The target is a TerR family transcriptional regulator from Latilactobacillus.

Target sequence: MRTKEFETTAVLDKAMLVFWRQGYEQTSMQNLVDEMGIHRRSIYDTFGDKHQLFIAVLAHYHDQITATFNQIINDYSDLSSRLTAIFEAFINHPAQQPDGCLVVNTATALSTLEEDIQQLIKRYLQQEQAMLQRLLIEGQAELQPPIKSELLAATLQNALVGIRVMAKVNPDSEALIVTAHQTLQILPWKEAL

Starting binder sequence: MTLEEEAKEAVKVYRQKKKLKDLTEEEYKEILEQHADKYQSKNPGEYVELEEFMEAFLKEYNK

The two are predicted to dock like this:
């Protein structure tokens, strides 16, 4: 009987990078065995097949993004700083992390994926938009009324998706940051940013 | 689906590809791995080693 000799979080990080770089369809179980550095049986015993592993990877990624957003929200109290840091988080990332976003990348291939993955991606993007709306409501003192928070959140969500796509197409961090800052100017700020 | 049934499918795929060209050892191993993983996905909790699937493949191939 084989004893589990790996940290689940550590091997999920490795699987996450494989799927992020190669995409779901192009990733084989052997690719995952090689990169995760654990026995094929251990993958099946712990996570299941490729589909079940990818769901665990998406949840793992989403937990990391959520923790990043929560840290930003805790680090800043004003709306403008919070939104700026959230947009910049997808531009200024560690060099070993791929460009873009695993959730957005998965969304662009959504029709080729099983329904449970489709519903998971939909939920994650809805949660992100709801978080943006909450920030707008909490920070409305910085905005000129009337505040159409649902519409503004949808607009910011579209822009945030766009930045994540453009980071892959044209990974010029300086240009992307300028674009992100200009995008945030569309909000009805009481004070010019 | 049984192990024998998936091995038969793997043999069918191998023979069809071999008609088009000689297959490398890597291409042969890829066919085995894909079909073993397909079997494993349909039979959770009954892990099959790759060597065991290869034995089933060879048995079907030599019929």
């Amino acid at each position: 009987m084989r004893t589990k000799e790996f940290e689940t979080t550590a091997v999920l990080d490795k699987a996450m990078l494989v799927f992020w770089r190669q995409g779901y369809e192009q990733t084989s179980m052997q690719n995952l065995v090689d990169e995760m550095g654990i026995h094929r049986r251990s993958i099946y015993d712990t996570f299941g097949d490729k589909h079940q592993l990818f769901i665990a990877v998406l949840a793992h990624y989403h937990d990391q993004i959520t923790a990043t957003f929560n840290q930003i929200i805790n680090d800043y109290s004003d709306l403008s700083s919070r939104l700026t840091a959230i947009f910049e988080a997808f531009i200024n990332h560690p060099a070993q992390q791929p460009d873009g976003c695993l959730v957005v990348n998965t969304a662009t291939a959504l029709s080729t994926l099983e329904e449970d993955i489709q519903q998971l991606i939909k939920r994650y993007l809805q949660q992100e938009q709801a978080m943006l709306q909450r920030l707008l409501i909490e920070g409305q003192a910085e905005l000129q009324p009337p505040i159409k928070s649902e519409l503004l959140a949808a607009t910011l969500q579209n822009a945030l998706v766009g930045i994540r796509v453009m980071a892959k197409v044209n990974p010029d961090s300086e240009a992307l940051i300028v674009t992100a800052h200009q995008t945030l100017q569309i909000l009805p700020w009481k004070e010019a940013l | 689906m049984t192990l024998e049934e998936e091995a038969k499918e793997a043999v069918k795929v191998y023979r069809q590809k071999k008609k088009l060209k000689d297959l490398t050892e890597e291409e042969y191993k890829e066919i085995l791995e894909q079909h073993a993983d397909k079997y494993q996905s349909k039979n959770p909790g009954e892990y099959v080693e790759l060597e065991e699937f290869m034995e089933a493949f060879l048995k079907e191939y030599n019929k």

Every structure and every effect on binding described here is computed, not measured.

## Candidate 1: Glu33Asp

In the starting binder, Glu33 of helix 2 rests against the target's Gln30. What happens when Glu33Asp shortens it by one carbon?

Prediction: The mutation is expected to help. Asp33 nestles against the target's Ser28 and Met29, hydrogen-bonds to the backbone of Met29 and Gln30, and forms a salt bridge with Arg40. The shorter acid seems to fit well enough to offset the bonds that binder residues Asp37, Tyr47 and Val48 lose with that arginine. This candidate becomes the template, the best design so far, on which further mutations are made.

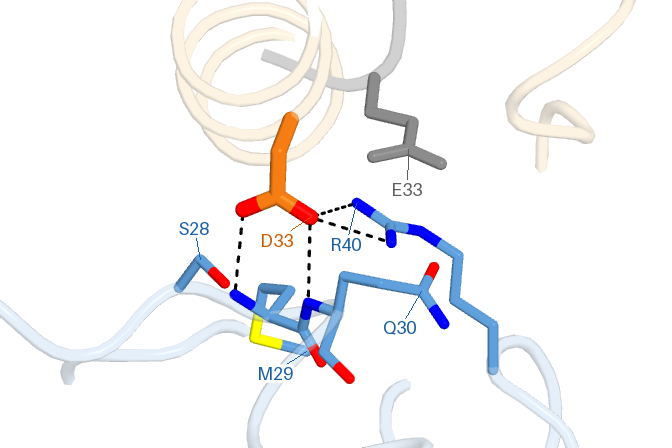
Glu33Asp, with the old side chain gray, the new one orange, and target residues Ser28, Met29, Gln30 and Arg40 blue. These views use one predicted model apiece and draw its polar contacts as dashes; the text goes by what most predictions agree on, which may be fewer bonds.

## Candidate 2: Glu30Phe

The binder's Glu30, in helix 2, makes no lasting contact with the target. Does it matter if Glu30Phe puts an aromatic ring there?

Prediction: Phenylalanine is expected to enhance affinity greatly. The ring lies against the target's Gln26 and Ser28, probably widening the interface by covering surface that glutamate leaves exposed. Phe30 joins Asp33 in the template.

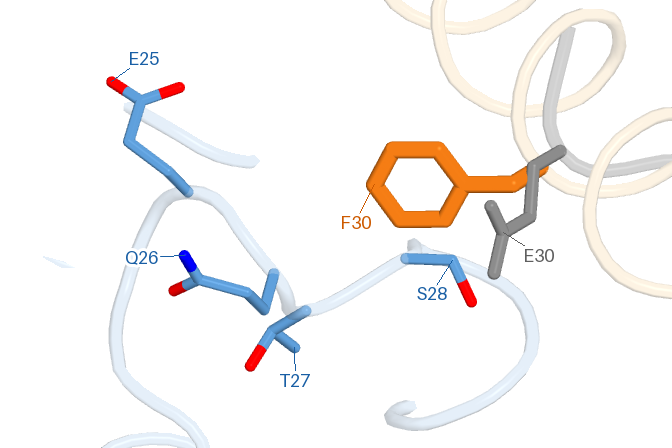
Glu30Phe beside the target's Glu25, Gln26, Thr27 and Ser28.

## Candidate 3: Tyr47Met

From a binder loop, Tyr47 leans on the target's Arg40, Arg41 and Tyr44. How does a flexible chain compare with the ring in Tyr47Met?

Prediction: This candidate is far inferior by the score and is set aside. Met47 reaches the same residues, although the binder's Leu50 loses contact with target Arg40. A flat ring probably suits these arginine and tyrosine surfaces better.

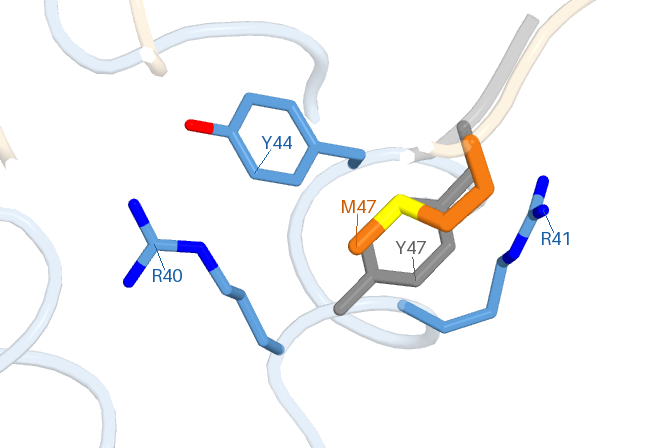
Tyr47Met among the target's Arg40, Arg41 and Tyr44.

## Candidate 4: Asp37Asn

Asp37, in the binder's helix 2, touches the target's Met29, Tyr44 and Lys50, hydrogen-bonding to Tyr44 and the Lys50 backbone. What follows when Asp37Asn keeps the shape but removes the charge?

Prediction: The change is expected to hurt, so Asp37 stays. Asn37 preserves both hydrogen bonds and the contact with target Met29, but sits less snugly against Tyr44 and Lys50. A charged group may also accept those bonds more strongly than an amide.

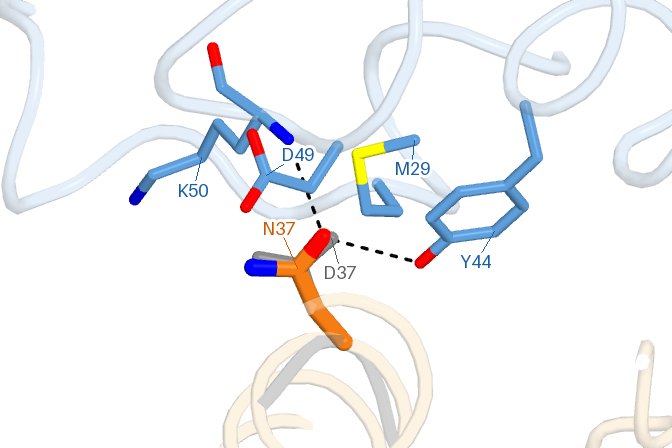
Asp37Asn with the target's Met29, Tyr44, Asp49 and Lys50.

## Candidate 5: Asp33Glu

The binder's Asp33 bonds to the target's Arg40 and the backbone of Met29 and Gln30. With Phe30 now in the template, what does the reversal Asp33Glu do?

Prediction: It is expected to reduce affinity sharply and is not kept. Glu33 touches only target Gln30, and the binder shifts, regaining its earlier bonds to target Arg40 but losing the contacts of its own Phe30. The short aspartate appears to position the helix so that the ring can reach the target.

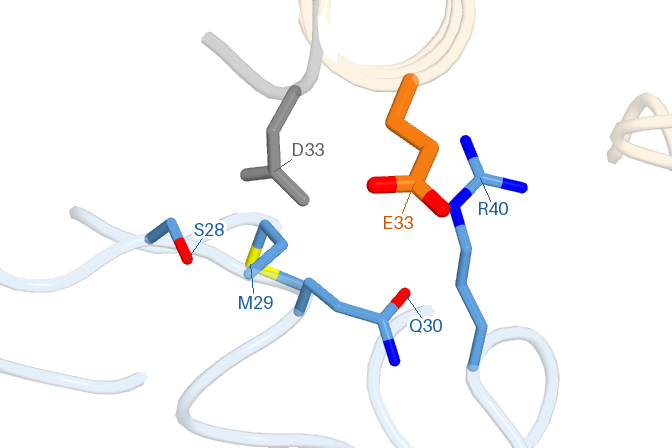
Asp33Glu near the target's Ser28, Met29, Gln30 and Arg40.

## Candidate 6: Gln34Arg, Ala36Gln and Tyr47Phe

On the binder's helix 2, Gln34 grazes target Glu25 and Ala36 grazes target Arg40, while the loop's Tyr47 meets target Arg40, Arg41 and Tyr44. How do Gln34Arg, Ala36Gln and Tyr47Phe fare together?

Prediction: The combination is predicted to be advantageous, and all three enter the template. Arg34 forms a salt bridge with target Glu25, Gln36 lies against and hydrogen-bonds to target Arg40 and Tyr44, and Phe47 keeps the ring's contacts. The added polar bonds plausibly explain the gain, but no single mutation can be credited.

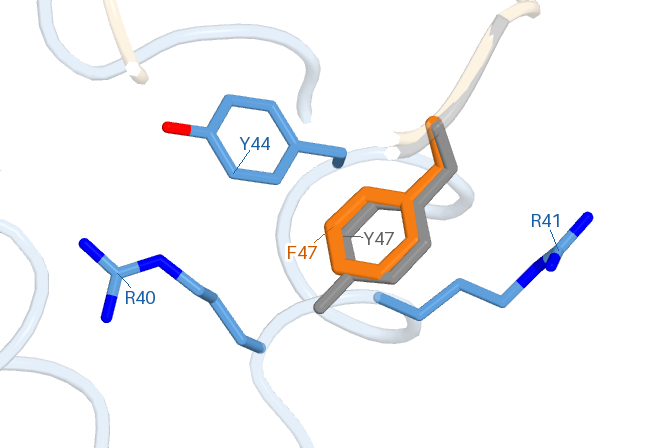
Tyr47Phe with the target's Arg40, Arg41 and Tyr44.

## Candidate 7: Asp37Glu

The binder's Asp37 hydrogen-bonds to the target's Tyr44 and Lys50 backbone. What if Asp37Glu keeps the charge and extends its reach?

Prediction: The longer acid is predicted to be very damaging and is dropped. Glu37 gains a salt bridge with target Lys50 but gives up both hydrogen bonds, and the binder's Phe30 and Gln36 lose packing contacts. Exact placement of the acid seems to count for more than an extra charge pair.

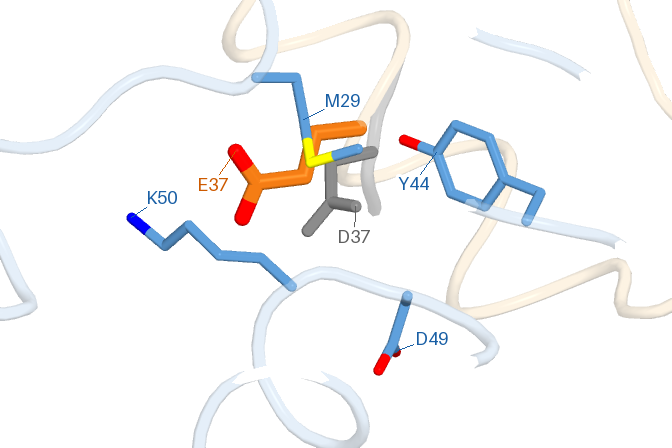
Asp37Glu amid the target's Met29, Tyr44, Asp49 and Lys50.

## Candidate 8: Asp33Glu

The template now carries Arg34, Gln36 and Phe47, and its Asp33 still engages the target's Ser28, Met29, Gln30 and Arg40. How does Asp33Glu behave in this setting?

Prediction: By the score it is far inferior, and Asp33 remains. The binder cannot be placed reliably on the target, so its contacts are unknown. As in candidate 5, glutamate is probably too long for the backbone bonds.

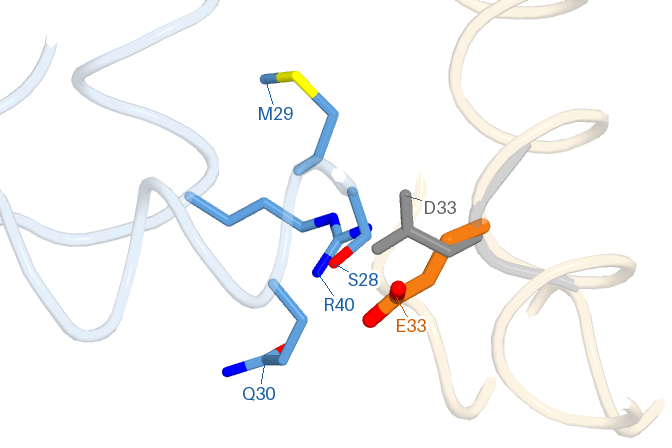
Asp33Glu laid onto the earlier design's pose, with target Ser28, Met29, Gln30 and Arg40.

## Candidate 9: Leu50Asp

Leu50, in the binder's helix 3, rests on the target's Arg40. What comes of offering that arginine an opposite charge through Leu50Asp?

Prediction: This is expected to reduce affinity, so Leu50 is retained. Asp50 forms the salt bridge, but the binder's Gln36 loses its hydrogen bonds to target Arg40 and Tyr44. The acid may compete for the arginine and disturb a better arrangement.

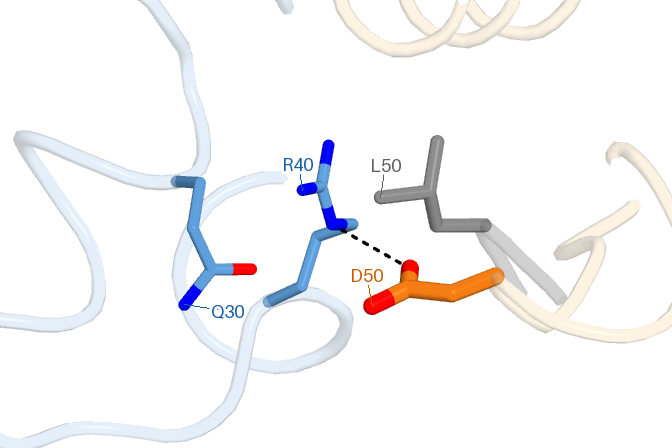
Leu50Asp beside the target's Gln30 and Arg40.

## Candidate 10: Gln36Arg

The binder's Gln36 touches and hydrogen-bonds to the target's Arg40 and Tyr44. What does the longer, positive side chain of Gln36Arg bring?

Prediction: It is expected to hurt badly, and the template stands. No dependable structure of the complex emerges, though repulsion from target Arg40 and crowding are reasonable guesses at the cause.

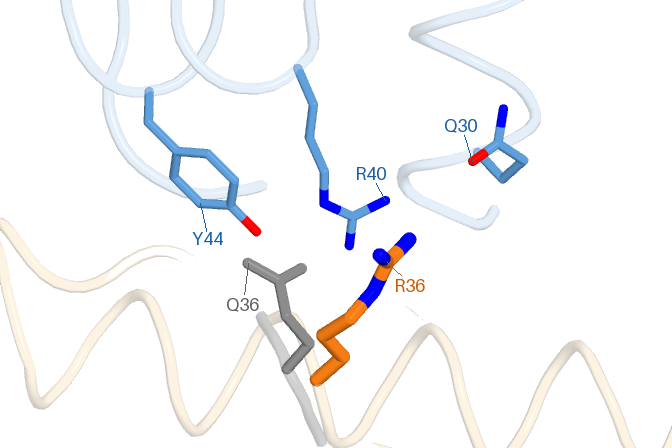
Gln36Arg with the target's Gln30, Arg40 and Tyr44.

## Candidate 11: Gln36Thr

Gln36Thr puts a short, branched, polar side chain where the binder's glutamine spans the target's Arg40 and Tyr44. How does it compare?

Prediction: Threonine is inferior by the score and is not adopted. It only brushes target Arg40 and makes neither hydrogen bond, which suggests that this position needs reach as well as polarity.

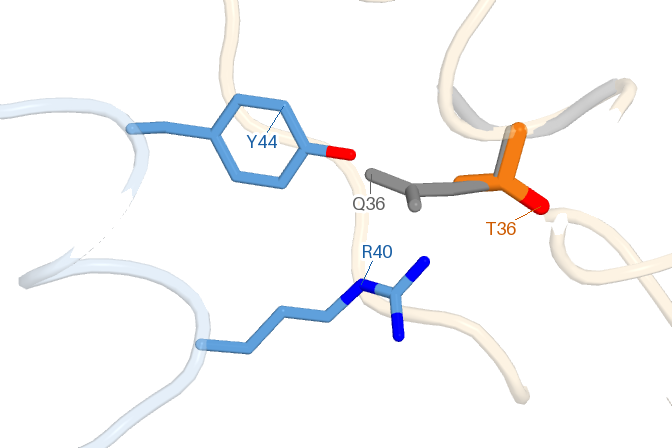
Gln36Thr near the target's Arg40 and Tyr44.

## Candidate 12: Phe30Ala, Phe47Val and Leu50Lys

The binder's Phe30 covers target Gln26 and Ser28, its Phe47 meets target Arg40, Arg41 and Tyr44, and its Leu50 also touches that Arg40. What is the joint effect of Phe30Ala, Phe47Val and Leu50Lys?

Prediction: The set is predicted to be severely damaging and is discarded. The binder's position becomes uncertain. Losing two rings and adding a positive charge near target Arg40 could each contribute, but their shares cannot be separated.

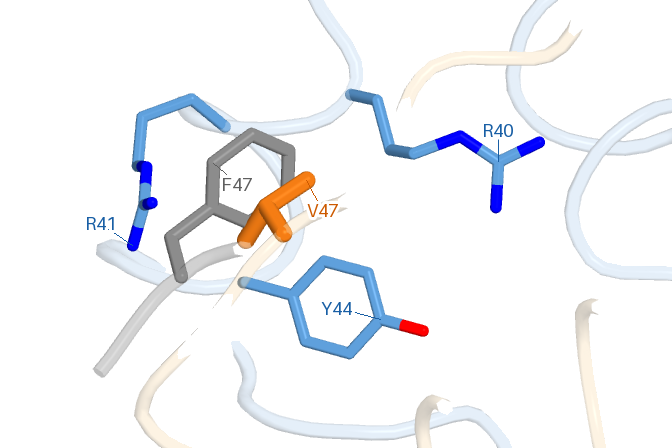
Phe47Val beside the target's Arg40, Arg41 and Tyr44.

## Candidate 13: Phe30Glu, Asp37Arg and Gln40Ser

Along the binder's helix 2, Phe30 touches target Gln26 and Ser28, Asp37 bonds to target Tyr44 and Lys50, and Gln40 rests on that same tyrosine. Where do Phe30Glu, Asp37Arg and Gln40Ser lead?

Prediction: Together they are expected to reduce affinity greatly, and none is kept. With no trustworthy arrangement to inspect, the cause is unclear. The lost ring, a bulky positive group near target Lys50 and the shorter serine are all plausible.

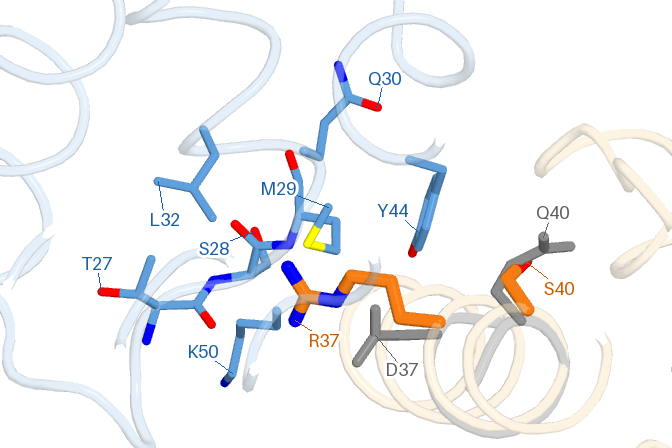
Asp37Arg and Gln40Ser laid onto the earlier design's pose, with target residues including Met29, Tyr44 and Lys50.

## Candidate 14: Phe30Ser, Gln36Ile and Gln40Ser

The binder's Phe30 lies on target Gln26 and Ser28, while its Gln36 and Gln40 share target Tyr44, the former also bonding to target Arg40. What results from Phe30Ser, Gln36Ile and Gln40Ser?

Prediction: This candidate is far inferior by the score, leaving the template unchanged. How it would sit on the target is unresolved. The serines offer less surface and isoleucine's side chain cannot hydrogen-bond, so several losses may add up.

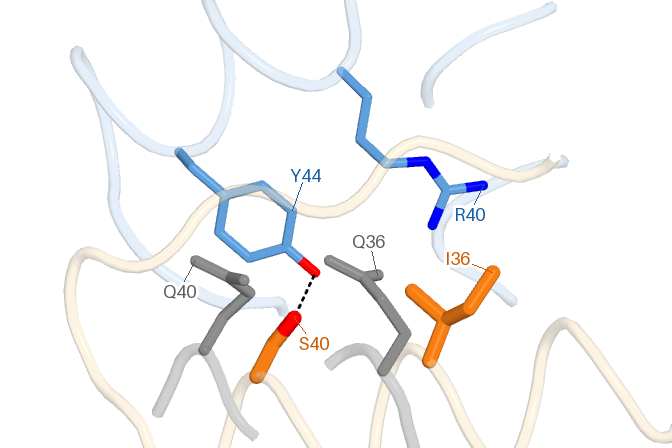
Gln36Ile and Gln40Ser with the target's Arg40 and Tyr44.

## Candidate 15: Phe47Asp

The binder's Phe47 sits against the target's Arg40, Arg41 and Tyr44. With two arginines nearby, how does trading the ring for an acid in Phe47Asp work out?

Prediction: The trade is expected to hurt greatly, so Phe47 stays. No reliable binding geometry is found. Taken with the methionine variant, this suggests that the patch favors a broad aromatic face over either a flexible chain or a complementary charge.

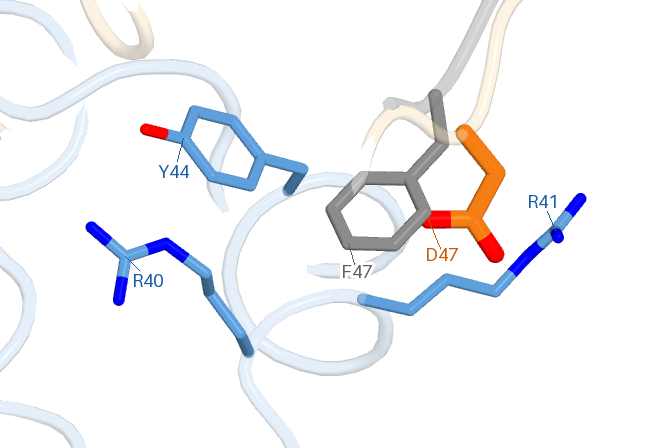
Phe47Asp laid onto the earlier design's pose, with target Arg40, Arg41 and Tyr44.

## Candidate 16: Leu50Trp

The binder's Leu50 presents a nonpolar surface to the target's Arg40. What happens when Leu50Trp enlarges it?

Prediction: Tryptophan is predicted to be damaging and is left out. It makes only glancing contact with target Arg40, and the binder's Gln36 no longer lies closely against target Tyr44. The ring may be too bulky to settle where leucine does.

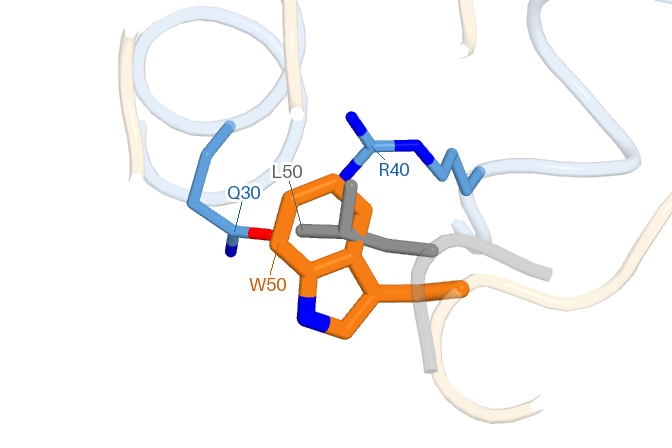
Leu50Trp near the target's Gln30 and Arg40.

## Candidate 17: Asp37Ile

The binder's Asp37 touches the target's Met29 and hydrogen-bonds to its Tyr44 and Lys50 backbone. How does this mixed environment receive the nonpolar side chain of Asp37Ile?

Prediction: The mutation is expected to reduce affinity steeply and is rejected. The complex is too uncertain to show contacts. Isoleucine's side chain can accept neither hydrogen bond, and with asparagine and glutamate also falling short, the site appears to need both aspartate's charge and its length.

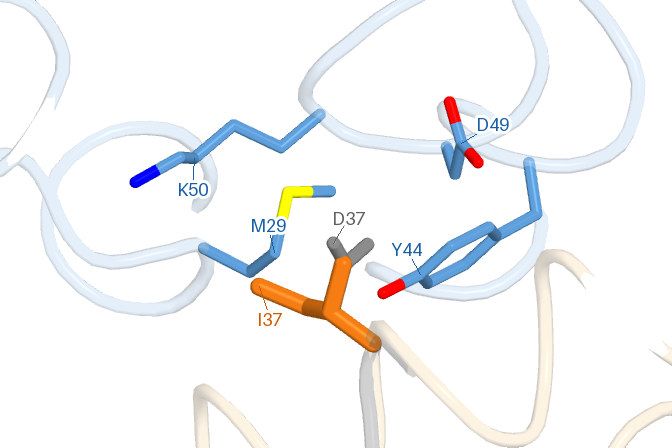
Asp37Ile laid onto the earlier design's pose, with target Met29, Tyr44, Asp49 and Lys50.

## What the predictions favor

The best design overall is candidate 6, far superior to the start by the score. It carries Glu30Phe, Glu33Asp, Gln34Arg, Ala36Gln and Tyr47Phe.

Final binder sequence: MTLEEEAKEAVKVYRQKKKLKDLTEEEYKFILDRHQDKYQSKNPGEFVELEEFMEAFLKEYNK

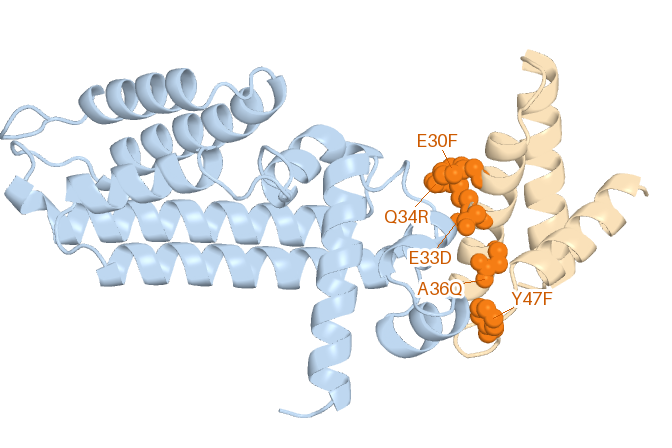
The final complex, with the target pale blue, the binder pale orange, and side chains that differ from the start as orange spheres.

The predictions favor a binder whose helix 2 presents two short acids to the target's backbone. Asp33 bonds to it at Met29 and Gln30 and pairs with target Arg40, while Asp37 bonds to it at Lys50 and also engages target Tyr44. Between them, binder position 36 is best served by glutamine, neutral and long enough to bridge target Arg40 and Tyr44.

Aromatic rings are favored on either side, at binder position 30 against target Gln26 and Ser28, and at 47 against target Arg40, Arg41 and Tyr44. A medium-sized nonpolar leucine suits binder position 50. The binder's Arg34, Gln40 and Ser41 complete the modelled interface at target Glu25, Tyr44 and Asp49 respectively, though none is tested alone.

The predictions disfavor lengthening either aspartate, removing the charge at 37, giving up the rings, putting a short or positive side chain at 36, and placing an acid or a bulky ring at 50. They favor keeping the existing hydrogen bonds over trading them for a new salt bridge at 37 or 50.